# Changing an antibody Fv against Mini-ribonuclease 3

The target is Mini-ribonuclease 3 from a Bacillota bacterium: MSPEKVARLSPLALAYIGDAVFELYVRRRLLAGPECSQAGLHRQAVARVRASAQAEALRRCRGELTAEEADIARRGRNARTSVPRGADVADHHAGTAFEALLGFLYLSGRRERLLEIMQLAYNMPEDER

The starting Fv, numbered sequentially along each chain: VH: EVQLQQSGPELVKPGASVKMSCKASGYTFTKYTMHWNKQSHGKSLEWIGYILTFSGSTGYNHKFKGKATLTVDKSSSTAYMDVRTLTSEDSAVYYCGRKYYTGIDYWGQGTTLTVSS VL: DVLMTQTPLSLPVSLGDQASISCRSSQTLDDGDWYGGVEWYLQKPGQSPKLLIYKVSDRYSGVPDRFSGSGSGTDFTLKISRVEAEDLGVYYCFQSFQPPKTFGGGTKLEIK

Modelled complex:
């Protein structure tokens, strides 16, 4: 799809697909790594895909985002959504922003940039998730 | 201990190119973005750009696009910067630095480039 | 490009004094939960810069608690509660909030 058409999709629709894209990337990276137990793989995947980890990834890469990318992320952050009971509101909104950004890059065919952003998120030290 | 060891000083003529290196040790090279900064004598620093050490993807300050080229060799844990079409304005100390959060925690010792006729 | 304006350019002090260095950005660098894009560095003569403060106010590991950072929006401050001889040098603020990332012009902290 053209970037202009993709940008007109709702931020929640972008986050919908971005969630799946990032999960797939994380699982592939973990299978290529040293961990072989299913419980360990699950634990390491959750540590990267949970809202607080996504929020921190976005905050860390903010300085590398283009104006267009920052705008998509901002729309995701500001999208109307139900925040789960007990969840940090800011982390939930920032996680939605991160997923919307990934969904935008994916659907607009910006594969190299998509991989760059996901690599930045994946390589965060575990204690900062 | 984390170290970033940069290549030695360079004295070159205008119009030439130079390639300088930054060898990382004491940490997993591919887990951290490398940044490059320029400091002209007696002046502040200028950010040149970054390179994702895992993939080789780069982002540049528009002022240095076409002037500087960043690359990495993962097998030697070494980052490189090539500066082309040198003029006296390129004379400076050049630093590599490891990304920490949004800043830079470990800096190389700097490579002094002198462009002189 | 975001311009970072540091003041003063030179800050003469006596040892034990409090020092305050200001950095003003040409654009807002704080966007709700998008904070932490301001760093402070100290460069001593003949040395590489060293990270003091990141995320506007967080001290890097090993940095003494006499250093504190604060600010939001366009106005940022580095304070040193009791200047020691090892604190002398040039201080730089840095915005890492958006590309191109930019440094302030520097503030030289020196003995009166």
């Amino acid at each position: 799809m053209s970037p202009e058409k993709v940008a007109r999709l709702s931020p929640l629709a972008l986050a919908y697909i971005g969630d799946a894209v990032f999960e797939l990337y994380v699982r592939r990276r973990l299978l290529a790594g040293p961990e072989c137990s299913q419980a360990g793989l699950h634990r390491q995947a959750v540590a990267r895909v949970r809202a607080s980890a996504q929020a921190e990834a976005l905050r860390r890469c903010r300085g590398e985002l283009t104006a267009e990318e920052a705008d998509i992320a901002r729309r995701g952050r500001n999208a109307r959504t139900s925040v789960p009971r007990g969840a940090d509101v800011a982390d939930h909104h920032a996680g939605t922003a991160f997923e919307a950004l990934l969904g935008f890059l994916y659907l607009s065919g910006r594969r190299e940039r998509l991989l760059e952003i996901m690599q930045l998120a994946y390589n965060m030290p575990e204690d900062e998730r | 201990e984390v170290q970033l060891q940069q290549s030695g000083p360079e004295l070159v003529k205008p119009g030439a190119s130079v390639k300088m290196s930054c060898k990382a040790s004491g940490y997993t090279f591919t887990k951290y973005t490398m940044h490059w900064n320029k400091q002209s004598h007696g002046k502040s620093l200028e950010w040149i750009g970054y390179i994702l050490t895992f993939s080789g993807s780069t982002g540049y300050n528009h002022k240095f696009k076409g002037k500087a080229t960043l690359t990495v060799d993962k097998s030697s844990s070494t980052a490189y910067m090539d500066v082309r079409t040198l003029t006296s304005e390129d004379s400076a100390v050049y630093y590599c630095g490891r990304k920490y959060y949004t800043g830079i925690d470990y800096w190389g010792q700097g490579t002094t480039l002198t462009v002189s006729s | 490009d975001v311009l970072m304006t540091q003041t003063p350019l030179s800050l003469p002090v006596s040892l034990g004094d409090q020092a305050s260095i200001s950095c003003r950005s040409s654009q807002t660098l704080d966007d709700g939960d998008w904070y932490g894009g301001v760093e402070w560095y100290l460069q001593k003569p003949g040395q590489s810069p060293k990270l003091l403060i990141y995320k506007v106010s967080d001290r890097y590991s090993g940095v003494p608690d006499r250093f504190s950072g604060s600010g939001s929006g366009t106005d940022f401050t580095l304070k040193i509660s009791r200047v020691e001889a090892e604190d002398l040098g040039v201080y730089y603020c840095f915005q890492s909030f958006q590309p191109p990332k930019t440094f302030g012009g520097g503030t030289k902290l020196e003995i009166k």

Every structure and binding outcome here is a computational prediction, and none comes from an experiment.

## VH Phe54Gly

What happens when VH Phe54, which rests against the target's Arg29 and Gln119, becomes glycine? Predicted binding is far weaker than for the starting design, and no reliable pose emerges. Glycine removes the whole side chain, probably costing CDR-H2 a packing surface and loosening the loop.

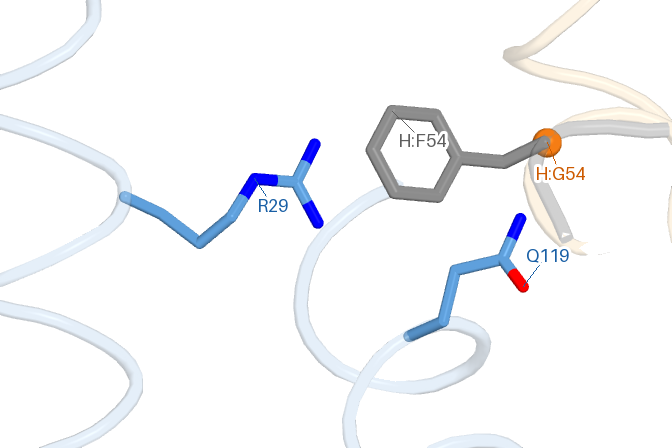
VH Phe54Gly on the earlier pose, with the old side chain gray, the new residue orange and target Arg29 and Gln119 blue. In every panel, a dashed line is a polar contact in that particular model; the description keeps to bonds found in a majority of the models.

## VH Lys31Tyr/Phe54Asp

How does aspartate fare in place of the same phenylalanine, while VH Lys31, which grazes target Asn123, becomes tyrosine? The result is a large predicted loss, with no dependable structure. Either change could be responsible, though losing the ring again suggests that it matters.

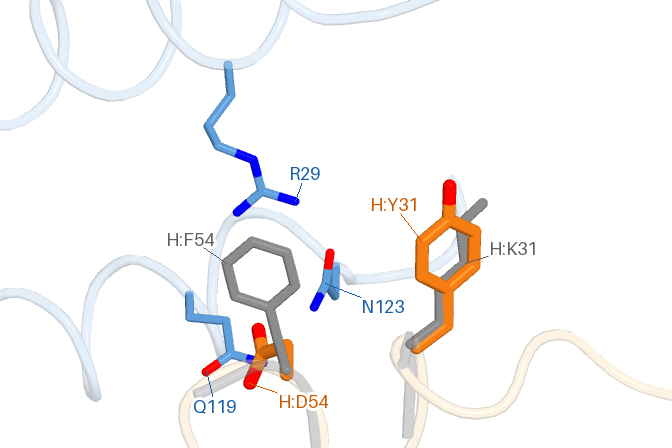
VH Lys31Tyr/Phe54Asp on the earlier pose, near target Arg29, Gln119 and Asn123.

## VH Tyr100Trp and VL Pro99Ala

VH Tyr100 has no consistent partner, and VL Pro99 lies against target Gly63. What do tryptophan and alanine do in their places? Predicted affinity rises sharply, and this design becomes the running best.

VH Trp100 only brushes target Glu128, and VL Ala99 skims target Gly63 and Leu65. Such light contacts do not explain the gain. Either change might help its CDR3 loop settle differently.

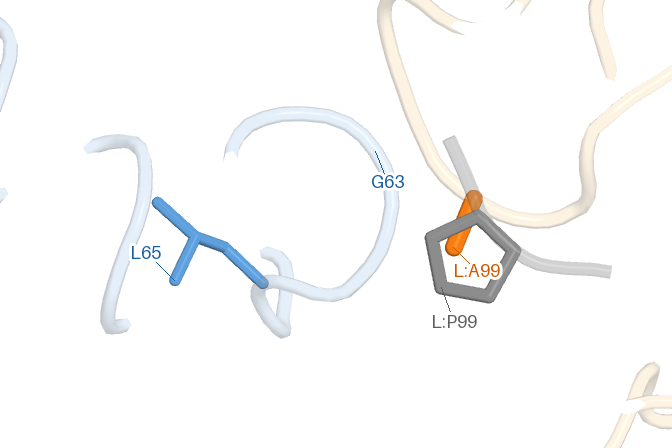
VL Pro99Ala beside target Gly63 and Leu65.

## VH Leu52Trp

VH Leu52 sits against Glu116 and Leu120 on a target helix. Does tryptophan suit this spot? Predicted affinity falls steeply. The binding pose is uncertain, but the bulky indole may not fit where leucine does.

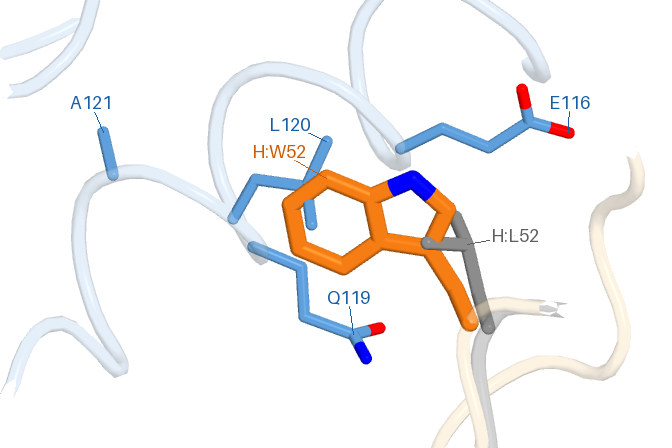
VH Leu52Trp on the earlier pose, with target Glu116, Gln119, Leu120 and Ala121.

## VL Asp31Arg/Phe97Thr

VL Asp31 forms salt bridges with target Arg62 and Arg77, while VL Phe97 leans on that same Arg62 and makes a backbone hydrogen bond to it. What if they become arginine and threonine? Predicted binding is much weaker, and the complex cannot be placed reliably. Positive charge facing target arginines is a plausible cause, as is the missing ring.

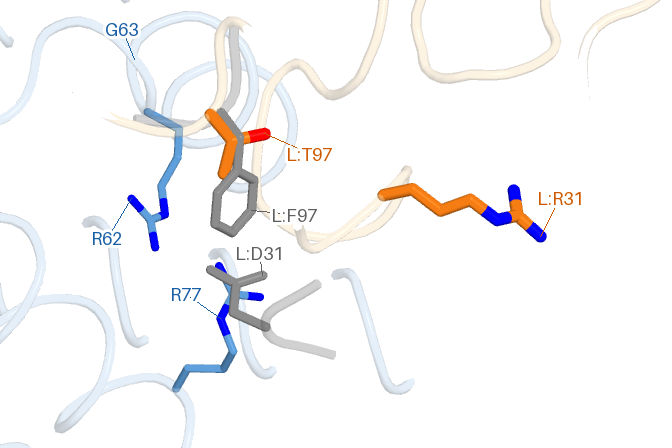
VL Asp31Arg/Phe97Thr on the earlier pose, near target Arg62, Gly63 and Arg77.

## VH Tyr32Met/Leu52Asn/Lys99Arg/Tyr101Ile

What comes of changing all three VH loops together? Tyr32 has no stable contact, and Leu52 meets target Glu116 and Leu120. In CDR-H3, Lys99 pairs with target Glu64 and bonds to the backbone of target Arg60, while Tyr101 touches target Glu56 and Arg60.

The combination brings a large predicted loss and no trustworthy pose. Several contacts are at stake, so no single change can be blamed.

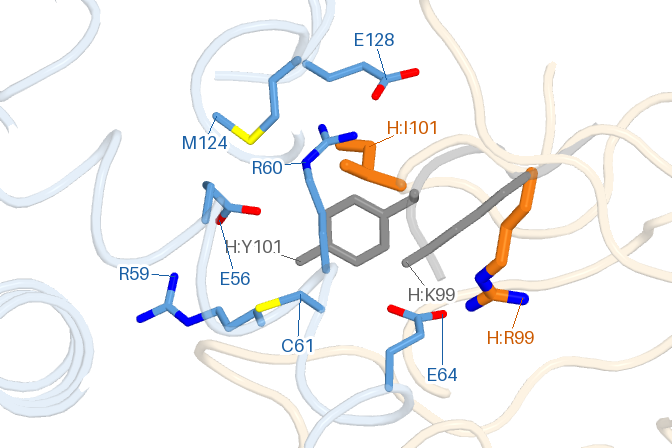
VH Lys99Arg/Tyr101Ile on the earlier pose, with target Glu56, Arg60 and Glu64.

## VH Lys31Phe and VL Asp33Glu/Tyr35Phe/Ala99Pro

VL Asp33 forms a salt bridge with target Arg77, VL Ala99 grazes target Gly63 and Leu65, and VH Lys31 and VL Tyr35 lack regular partners. How does replacing them all, including a return to proline, turn out? Predicted affinity falls a long way. Without a credible pose, the contacts cannot show why.

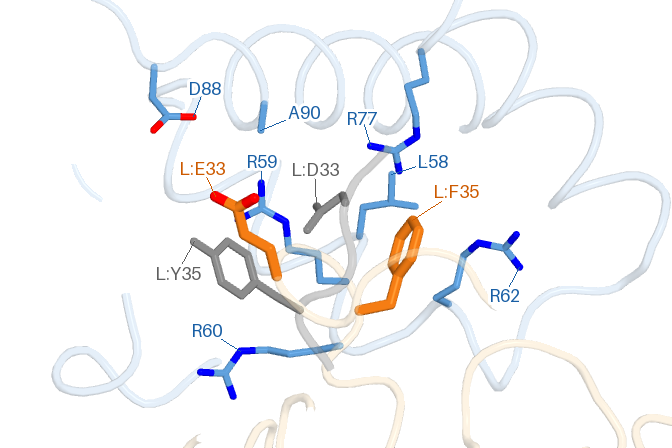
VL Asp33Glu/Tyr35Phe on the earlier pose, near target Arg59, Arg62 and Arg77.

## VL Tyr35Phe

Does removing just the hydroxyl of VL Tyr35 matter, when the residue has no lasting hold on the target? It causes a large predicted loss and leaves the pose unresolved. Direct contacts offer no explanation, although the hydroxyl may support CDR-L1 in this particular sequence.

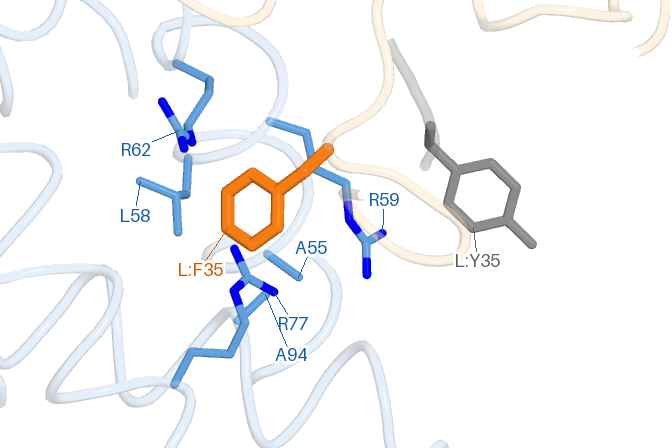
VL Tyr35Phe on the earlier pose, with target Leu58, Arg59 and Arg62.

## VH Ser57Gly

VH Ser57 hydrogen bonds to target Glu116. What does glycine do here? Predicted binding is far weaker, with no clear placement on the target. Glycine lacks the hydroxyl and adds flexibility, and this version of the interface may be sensitive to either.

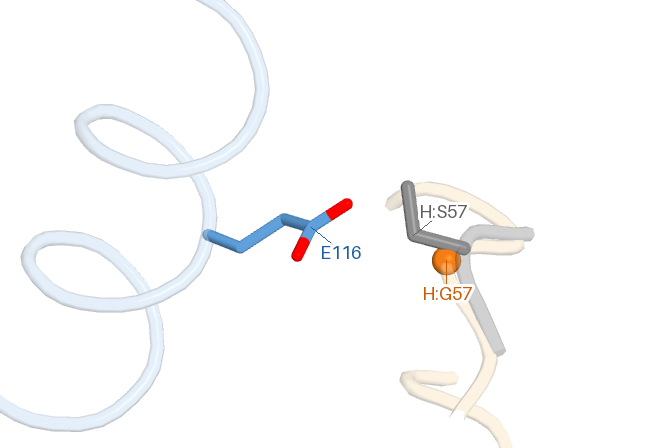
VH Ser57Gly on the earlier pose, beside target Glu116.

## VL Asp33Arg/Ser96Arg

VL Asp33 pairs with target Arg77, and VL Ser96 just reaches target Gly63. How do arginines fare at both positions? A large predicted loss follows, and the pose is unreliable. The first change may turn attraction into repulsion, and the second may crowd the target's backbone.

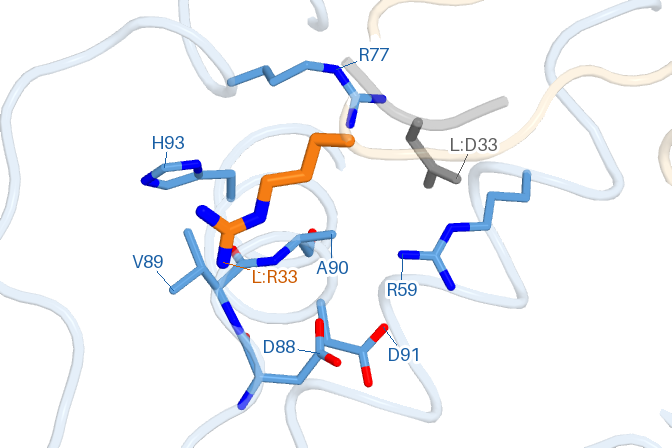
VL Asp33Arg on the earlier pose, near target Arg59, Arg77 and His93.

## VH Tyr101Asp

VH Tyr101 hydrogen bonds to target Glu56 and lies against both it and target Arg60. Can aspartate take its place? Predicted affinity falls sharply, with no convincing pose. A short, charged side chain probably packs poorly here and may repel Glu56.

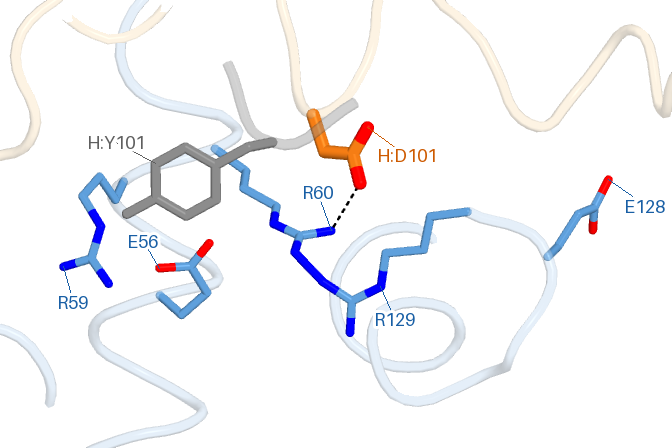
VH Tyr101Asp with target Glu56, Arg59 and Arg60.

## VL Tyr35Trp/Ala99Leu

VL Tyr35 has no steady partner, and VL Ala99 only skims target Gly63 and Leu65. What do larger side chains bring? Predicted binding is much weaker than for the running best. The structure is too uncertain to read, but crowding at either position is possible.

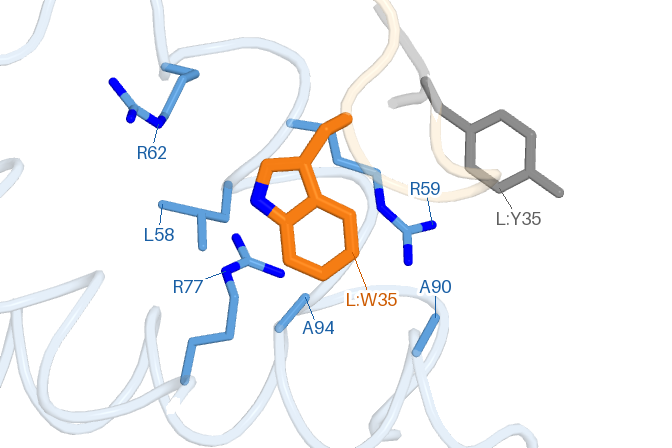
VL Tyr35Trp on the earlier pose, near target Leu58, Arg59 and Arg77.

## VL Lys101Gln

VL Lys101 rests on target Gly63 and forms a salt bridge with target Glu64. What happens with neutral glutamine? Predicted binding is stronger, making this the running best.

Gln101 hydrogen bonds to the Gly63 backbone, while VH His35 now touches and hydrogen bonds to Glu64. VL Lys55 also gains a salt bridge with target Glu56, and VH Thr102 loses contact with target Arg60. Since VH Lys99 already pairs with Glu64, a second lysine may be less useful than a neutral hydrogen bond donor.

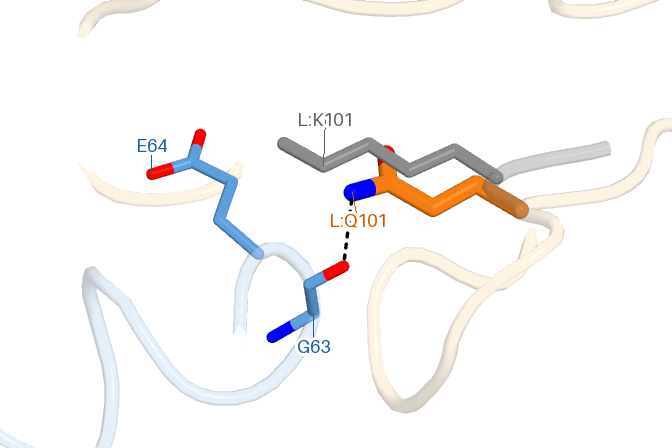
VL Lys101Gln beside target Gly63 and Glu64.

## VH Ser57Gly/Gly103Ala and VL Trp34Gly/Tyr35Phe

In the running best, VH Ser57 bonds to target Glu116 and VL Tyr35 brushes target Arg59, while VH Gly103 and VL Trp34 make no consistent contact. How do these four changes work together? They give a predicted gain, and all are carried forward.

VL Phe35 now presses against Arg59, VH Gly57 grazes Glu116, and the other two positions remain without partners. VH Tyr50 gains a hydrogen bond to target Arg113, and VL Asp33 meets target His93. The salt bridges from VL Asp31 to target Arg62 and from VL Lys55 to target Glu56 disappear, as does a backbone bond between VL Phe97 and target Gly63.

Ser57Gly and Tyr35Phe each caused a large predicted loss alone, so their effects appear to depend on the surrounding sequence. Removing the bulky Trp34 may let CDR-L1 rearrange, but no design isolates that change.

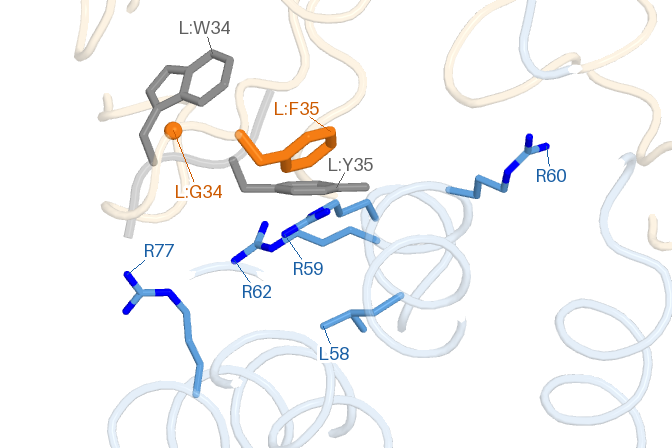
VL Trp34Gly/Tyr35Phe with target Leu58, Arg59, Arg62 and Arg77.

## VH Tyr50Lys

VH Tyr50 lies against target Glu64 and hydrogen bonds to its backbone and to target Arg113. Can lysine fill that role? The design shows a large predicted loss.

Lys50 still touches Glu64 but lacks both hydrogen bonds and puts positive charge near Arg113, which probably repels it. VH His35 and Lys99 also stop packing against Glu64. New salt bridges from VL Asp31 and Asp33 to target arginines apparently cannot compensate.

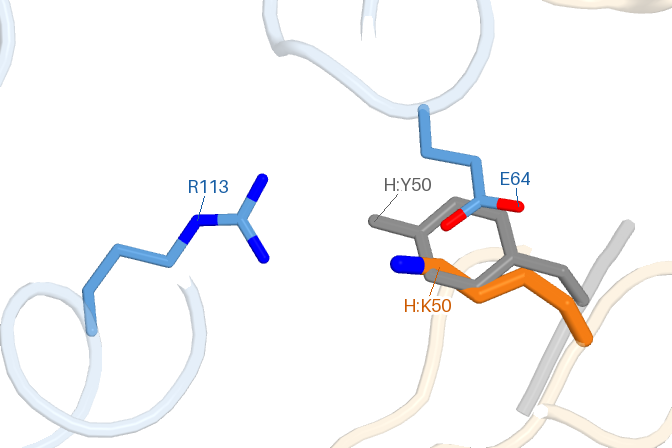
VH Tyr50Lys with target Glu64 and Arg113.

## VH Tyr101Val and VL Asp33Met/Phe35Gln/Phe97Tyr

What if four contact residues change at once? VH Tyr101 engages target Glu56 and Arg60, and VL Asp33 meets target Arg77, Ala90 and His93. VL Phe35 and Phe97 rest on target Arg59 and Arg62, respectively. Predicted affinity is essentially unchanged, so the running best stays.

VH Val101 touches target Arg60 and Asp127, and VH Trp100 reaches target Glu126 and Asp127. VL Met33 nestles against target Leu58, Arg77 and Ala94, with a backbone hydrogen bond to Arg59. VL Tyr97 adds a hydrogen bond to Arg62, while VL Gln35 has no steady contact. The new interactions plausibly offset those given up.

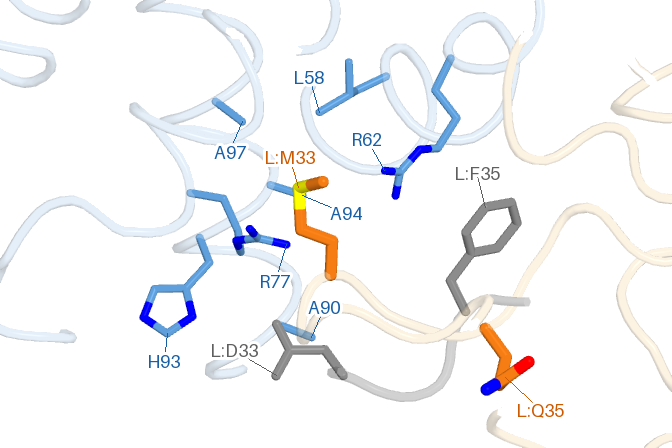
VL Asp33Met/Phe35Gln near target Leu58, Arg77, His93 and Ala94, with the old binder laid onto the new pose.

## The overall best design

The best design carries VH Ser57Gly/Tyr100Trp/Gly103Ala and VL Trp34Gly/Tyr35Phe/Pro99Ala/Lys101Gln. Its predicted binding is far stronger than that of the starting Fv, and its interface is modelled with confidence.

Its sequence: VH: EVQLQQSGPELVKPGASVKMSCKASGYTFTKYTMHWNKQSHGKSLEWIGYILTFSGGTGYNHKFKGKATLTVDKSSSTAYMDVRTLTSEDSAVYYCGRKWYTAIDYWGQGTTLTVSS VL: DVLMTQTPLSLPVSLGDQASISCRSSQTLDDGDGFGGVEWYLQKPGQSPKLLIYKVSDRYSGVPDRFSGSGSGTDFTLKISRVEAEDLGVYYCFQSFQAPQTFGGGTKLEIK

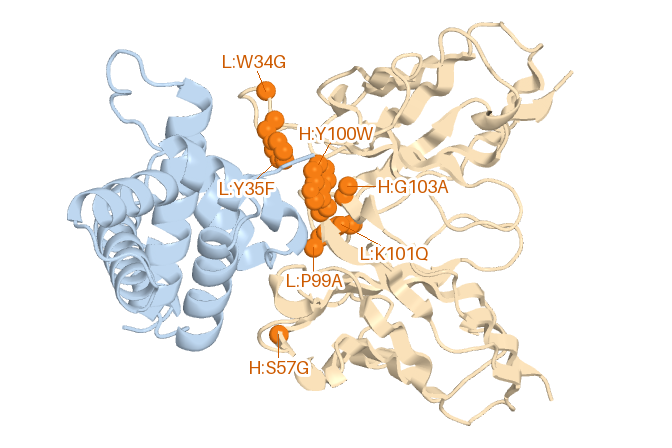
The final complex, with the target pale blue, the binder pale orange and side chains that differ from the start as orange spheres.

## What this target wants from a binder

Around target Gly63 and Glu64, the predictions favor one positive charge, VH Lys99, among hydrogen bonding side chains: VH His35, VH Tyr50 and VL Gln101. Nearby, small VL Ala99 is favored together with VH Trp100. Along the target helix bearing Glu116, Gln119 and Leu120, they favor a medium hydrophobic residue and an aromatic one, VH Leu52 and Phe54, with VH Ser55 supplying a hydrogen bond.

The target's Arg59, Arg60 and Arg62 are met by the rings of VL Phe35, VH Tyr101 and VL Phe97, and its Arg77 by VL Asp31 and Asp33. There is some latitude here, since hydrophobic VH Val101 and VL Met33 are tolerated within one combination.

The predictions argue against positive charge facing target Arg77 or Arg113, aspartate in place of VH Tyr101, tryptophan in place of VH Leu52, and removing the VH Phe54 ring. VH Ser57Gly and VL Tyr35Phe are favored only alongside other changes, so each needs judging in the sequence that will carry it.